# Nanobody substitutions against a hemerythrin family protein

The target is a hemerythrin family protein from Rhodocyclales.

Target sequence: MYVAQHLIDWNSAYSIGLDEIDDQHKVLFDIINGMWASVINREKGGPLLDALDELERYTVTHFTAEETFMRSHGYSNFEAHKKQHDQFISRVRSERQSIEAGGPVSLDMINFLKDWLINHILVQDKAYAAEFKNKKLGVLGGFFSRLLRI

Starting nanobody, numbered sequentially along the chain: QVQLQESGGGLVQAGGSLRLSCTVSGRTSSLYAIGWFRQAAGKGREFVAAMSNTGISIYHTDSVKGRFTISKDSAKNTMYLQMNSLKPEDTAVYYCAHGTVLRRLTSPEDVDNWGQGTQVTVSS

All structures and changes in binding described here are computed, and none has been confirmed by measurement.

## CDR2 and the target's D30

The first step combines I56V in the binder's CDR2 with V101I in CDR3, and it comes out behind the starting design in the prediction. I56 rests against the target's K26 and D30, while V101 only grazes the target's V27 and D30. The variant has no reliable placement on the target. Trimming a carbon from position 56 may loosen its packing, but the added bulk at 101 could also be responsible.

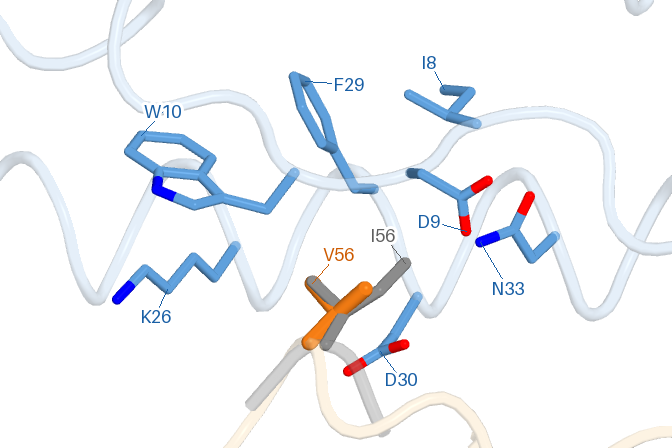
I56V is shown with the old side chain in gray, the new one in orange and target residues, including K26 and D30, in blue. Each close-up shows one of several predicted models, with close polar atoms joined by dashes; a bond that most other predictions lack is treated as absent in the text.

Back on the starting design, S52L in CDR2 is predicted to impair binding severely. The serine hydrogen-bonds to the target's D30, and with leucine no convincing complex emerges. Leucine has no hydroxyl to offer the carboxylate and probably crowds it as well.

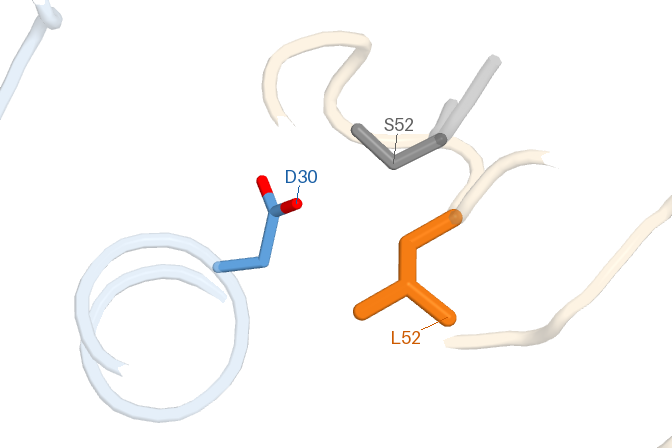
S52L is shown beside the target's D30.

Next come I56L and S57D, both in CDR2, and the predicted effect is strongly negative. S57 is another hydrogen-bond partner of the target's D30, so an aspartate here would bring two negative charges together. Leucine may also fit less well than isoleucine against the target's K26 and D30. The variant's position is too uncertain to check either idea.

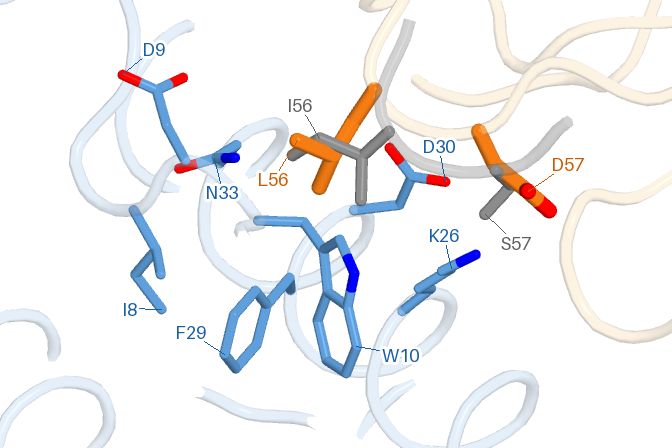
I56L and S57D are shown with target residues including W10, K26 and D30.

S57V on its own falls far behind in the prediction. Valine is small and uncharged, but its side chain cannot hydrogen-bond to the target's D30, and no clear binding mode remains. This suggests that the serine hydroxyl itself matters.

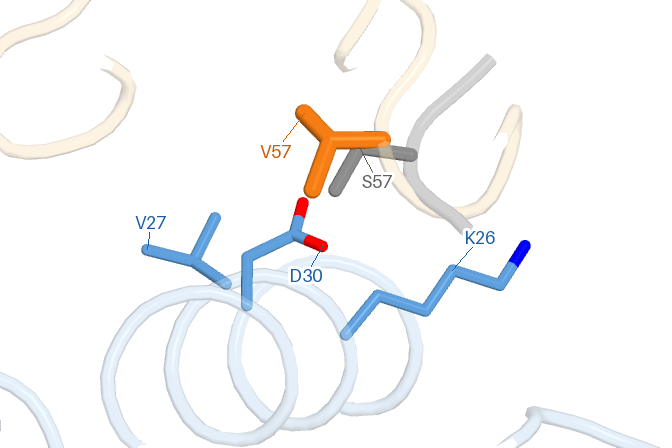
S57V is shown with the target's K26, V27 and D30.

## CDR3 near the target's E54

L102F, in CDR3, is predicted to improve binding over the starting design. Leucine contacts the target's I31 and E54, whereas phenylalanine lies against E54 only. Elsewhere, the binder's T54 gains a backbone hydrogen bond with the target's H6. The local contacts do not explain the gain, which may come from a small adjustment across the interface. This becomes the best design so far.

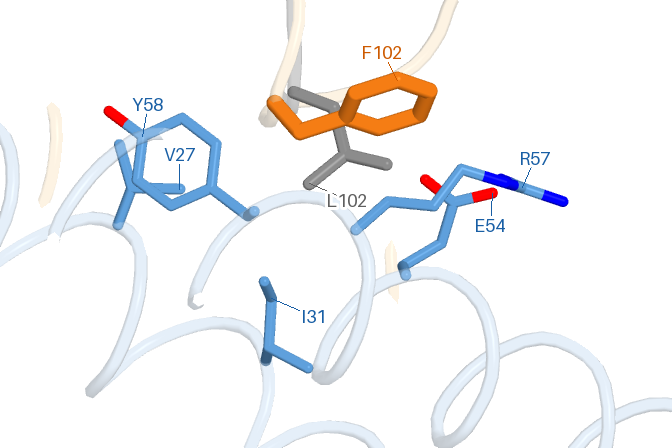
L102F is shown among target residues including I31, E54 and Y58.

## CDR1 and CDR2 along the helix bearing D30

With F102 in place, L31H in CDR1 and S57H in CDR2 have a large negative predicted effect. L31 leans on the target's D30 and I31, and S57 holds that aspartate through both side-chain and backbone hydrogen bonds. The variant cannot be placed reliably. Histidine can donate a hydrogen bond, but its ring may be too large for the serine's site, and the change at 31 may contribute too.

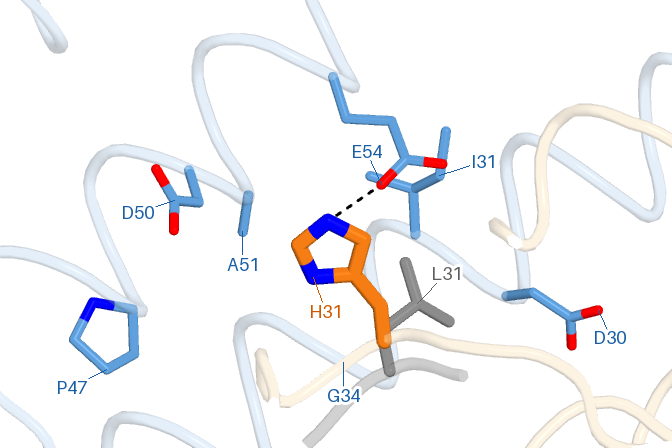
L31H is shown with target residues including D30, I31 and G34.

S52L, now made on the F102 design, comes out far behind in the prediction. S52 still bonds to the target's D30 in this background, and replacing it again leaves the complex undefined. The change in CDR3 apparently does not make that bond dispensable.

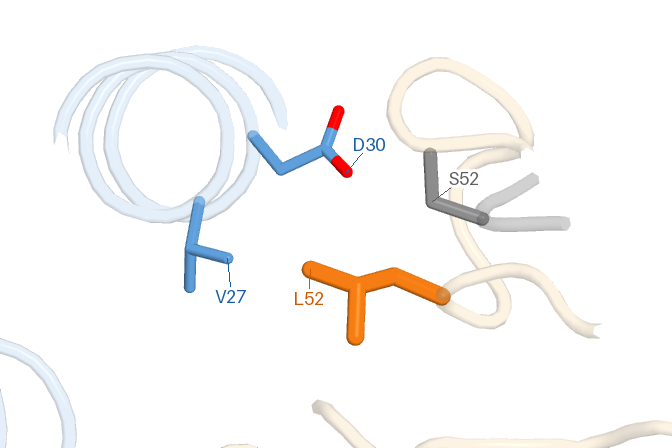
S52L is shown with the target's V27 and D30.

Pairing S30N in CDR1 with S52G in CDR2 is predicted to impair binding greatly. The binder's S30 touches the target's A37 and hydrogen-bonds to its E43, a spacing that the longer asparagine may not preserve. Glycine at 52 removes the hydroxyl that meets the target's D30 without adding bulk. No dependable pose results, and either substitution could be the cause.

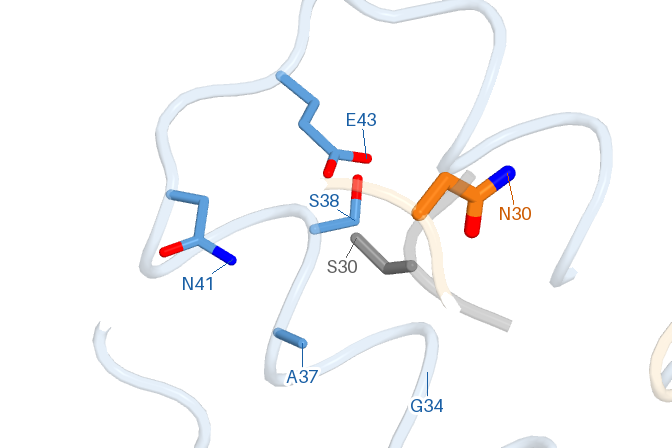
S30N, with the variant laid onto the earlier design's pose, is shown near the target's A37, N41 and E43.

For S52N with T54D, both in CDR2, the predicted effect is strongly negative. Both original residues hydrogen-bond to the target's D30, and T54 also contacts the target's H6. The new contacts cannot be read with confidence. Plausibly, aspartate repels the target's carboxylate, while asparagine, though polar, holds its donor too far out.

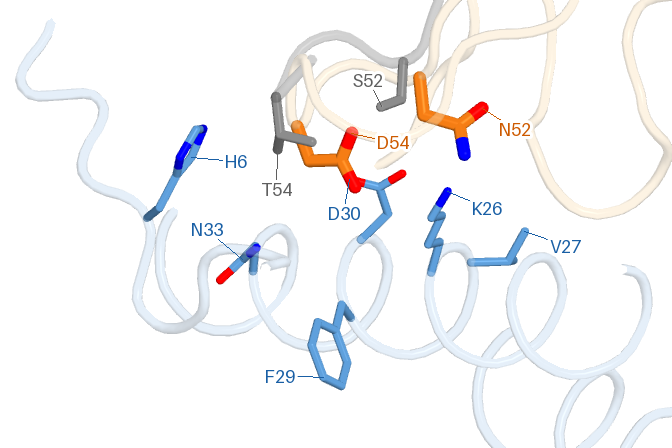
T54D and S52N, with the variant laid onto the earlier design's pose, are shown near the target's H6, K26 and D30.

## CDR3 and its neighbouring loops across the target's helices

L31G in CDR1 together with V101F in CDR3 comes out far ahead of the F102 design in the prediction. The binder shifts on the target. Position 31 gives up the target's D30 and I31 and merely brushes its G34. Position 101 leaves the target's D30 and lays its new ring against D50, A51 and E54 on another target helix.

The binder's F102 loses its contact with the target's E54, but the binder's R103 forms a salt bridge there. In CDR1, S30 gains a hydrogen bond to the target's N41 and a backbone one to its E43. Glycine may make room for the shift while the ring supplies a broad packing surface, although their contributions cannot be separated. Both join F102 in the best design so far.

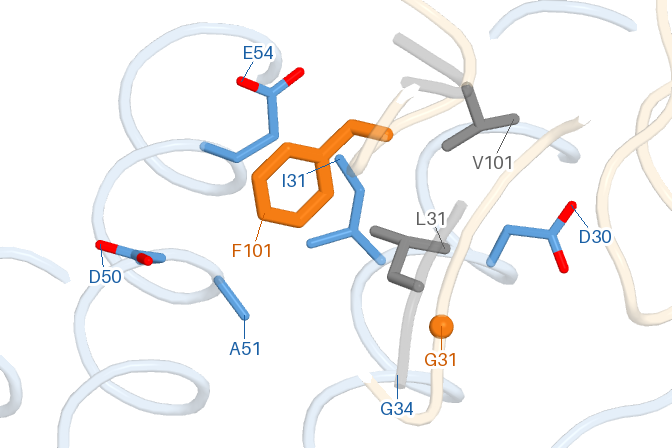
V101F and L31G are shown with target residues including G34, D50, A51 and E54.

On this new background, S52L is predicted to impair binding heavily. The serine's hydrogen bond to the target's D30 has survived the shift, and the leucine variant finds no well-defined position. The need for a small donor here seems to hold in either pose.

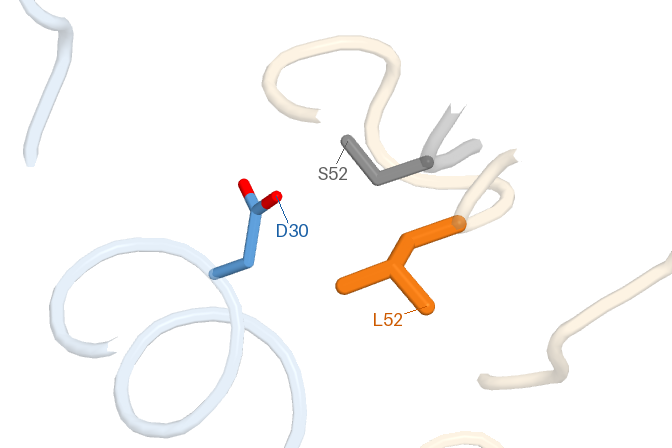
S52L is shown next to the target's D30.

S29R in CDR1 and F101R in CDR3 land far behind in the prediction. S29 hardly reaches the target's E43, whereas R29 contacts the target's P47 and forms a salt bridge with its D50. R101 pairs with the target's D53 and still touches E54, but lacks the ring's contacts with D50 and A51. New salt bridges are not necessarily a gain: they may fail to repay the lost packing and the cost of desolvating and ordering two arginines.

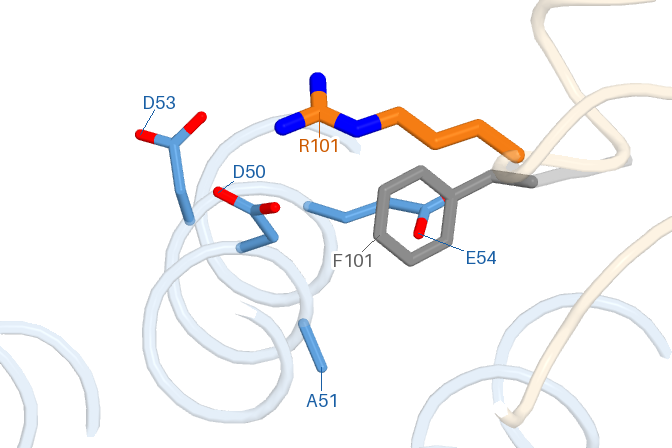
F101R is shown with the target's D50, A51, D53 and E54.

The next step makes Y59F in CDR2 and F101L in CDR3, with a large negative predicted effect. Position 59 loses only a faint contact with the target's I150. The binder moves, and L101 sits on the target's D30, away from the D50, A51 and E54 patch. The binder's R103 also loses its salt bridge to the target's E54 and its contact with Y58. Loss of the ring at 101 seems the likelier cause, though it is not isolated here.

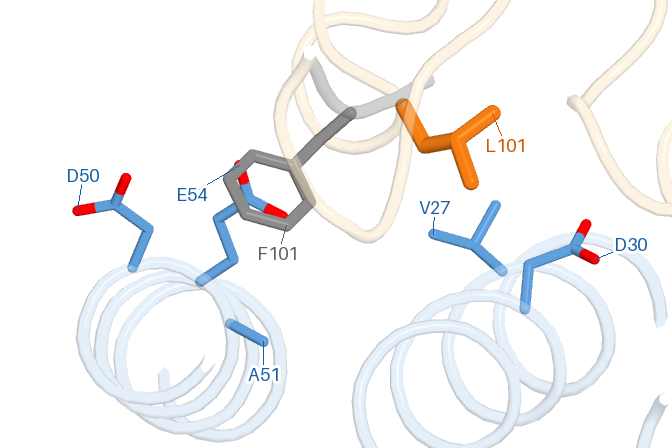
F101L is shown with the target's V27, D30, D50, A51 and E54.

S29T in CDR1 with F102L, which restores the original CDR3 leucine, is predicted to improve binding. Threonine, like serine, only skims the target's E43. The visible change is in CDR3, where the pose shifts and two neighbours trade places. F102 lay on the target's V27, but L102 covers its I31, D50, A51 and E54. F101 leaves the latter three and takes over the target's V27. In CDR2, S52 adds packing against the target's D30, and I56 reaches its D9.

The preferred residue at 102 therefore seems to depend on its surroundings, though a contribution from T29 cannot be excluded. Both substitutions are carried into the best design so far.

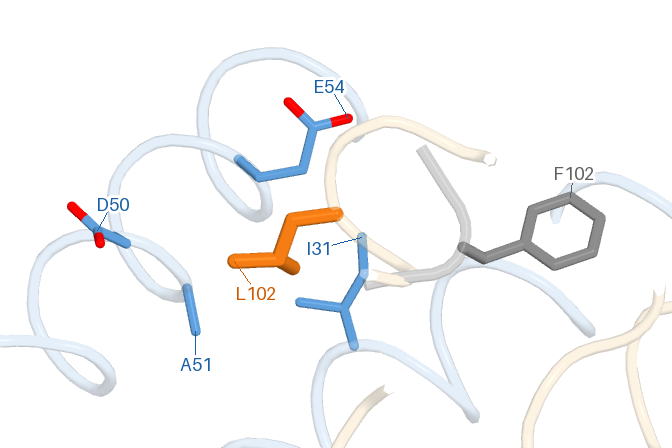
F102L, with the old binder laid onto the new pose, is shown with the target's I31, D50, A51 and E54.

F101I alone comes out far behind that design in the prediction. Phenylalanine spans the target's V27 and D30, while isoleucine keeps only D30. The losses spread to all three loops: the binder's S30 loses its backbone bond with the target's E43, and its S52 and L102 no longer press against the target's D30 and D50, respectively. Hydrophobicity alone appears insufficient, and the ring's reach probably helps seat the whole binder.

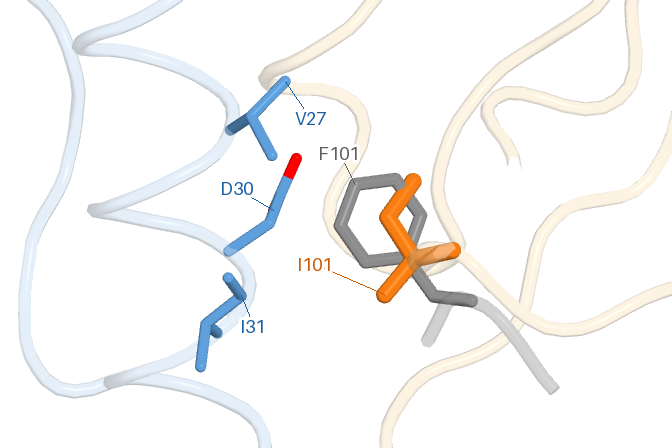
F101I is shown with the target's V27, D30 and I31.

## CDR2 beside the target's N-terminal loop

I56R and S57L, both in CDR2, are predicted to impair binding sharply. I56 nestles among the target's D9, W10, K26 and D30, and S57 bonds to that D30 through side chain and backbone. The variant yields no trustworthy arrangement. Arginine may be too long and too close to the lysine's charge, while leucine removes a hydroxyl, as valine did at the same position.

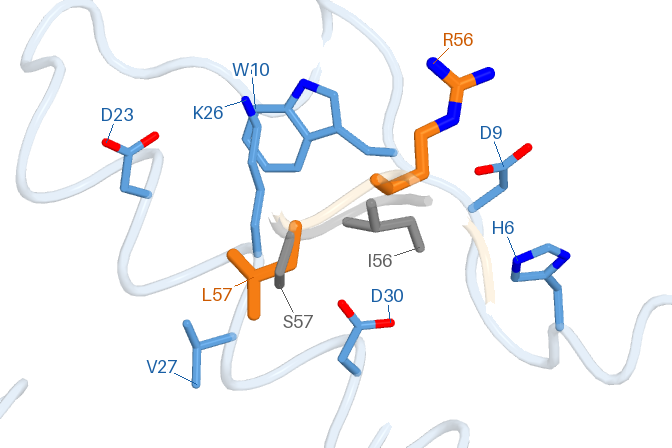
I56R and S57L, with the variant laid onto the earlier design's pose, are shown near the target's D9, W10, K26 and D30.

## The interface as a whole

The best design overall carries S29T, L31G and V101F, with position 102 back to leucine. It comes out far ahead of the start in the prediction, and its interface is modelled with confidence.

Final sequence: QVQLQESGGGLVQAGGSLRLSCTVSGRTTSGYAIGWFRQAAGKGREFVAAMSNTGISIYHTDSVKGRFTISKDSAKNTMYLQMNSLKPEDTAVYYCAHGTFLRRLTSPEDVDNWGQGTQVTVSS

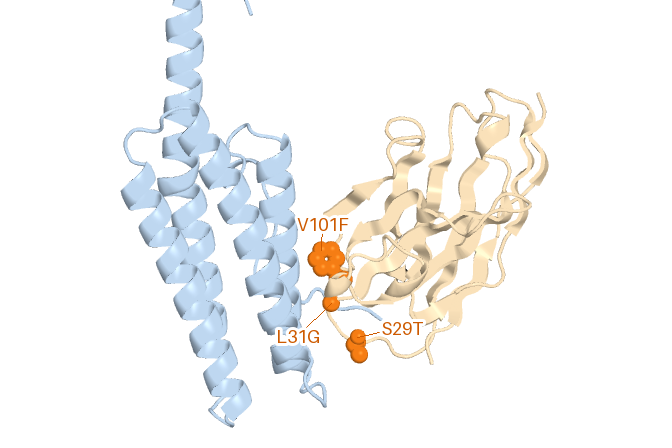
The final complex is shown with the target in pale blue, the binder in pale orange and the side chains that differ from the start as orange spheres.

The predictions favor a binder that surrounds the target's D30 with small hydroxyl side chains, here S52, T54 and S57, with the hydrophobic I56 lying against the target's W10 and K26. In CDR1, S30 supplies hydrogen bonds to the target's N41 and E43, and glycine at 31 is favored at least in combination with F101. In CDR3, they favor an aromatic ring at 101 over the target's V27 and D30, next to a leucine at 102 on the target's I31, D50, A51 and E54. The binder's R104 adds a salt bridge to that E54, although it lies near the like charge of the target's R57 and was never varied.

The predictions argue against replacing the CDR2 hydroxyls or exchanging the ring at 101 for an aliphatic side chain. On the less direct evidence of paired substitutions, they also disfavor placing acidic residues beside the target's D30 and trading aromatic packing for extra salt bridges.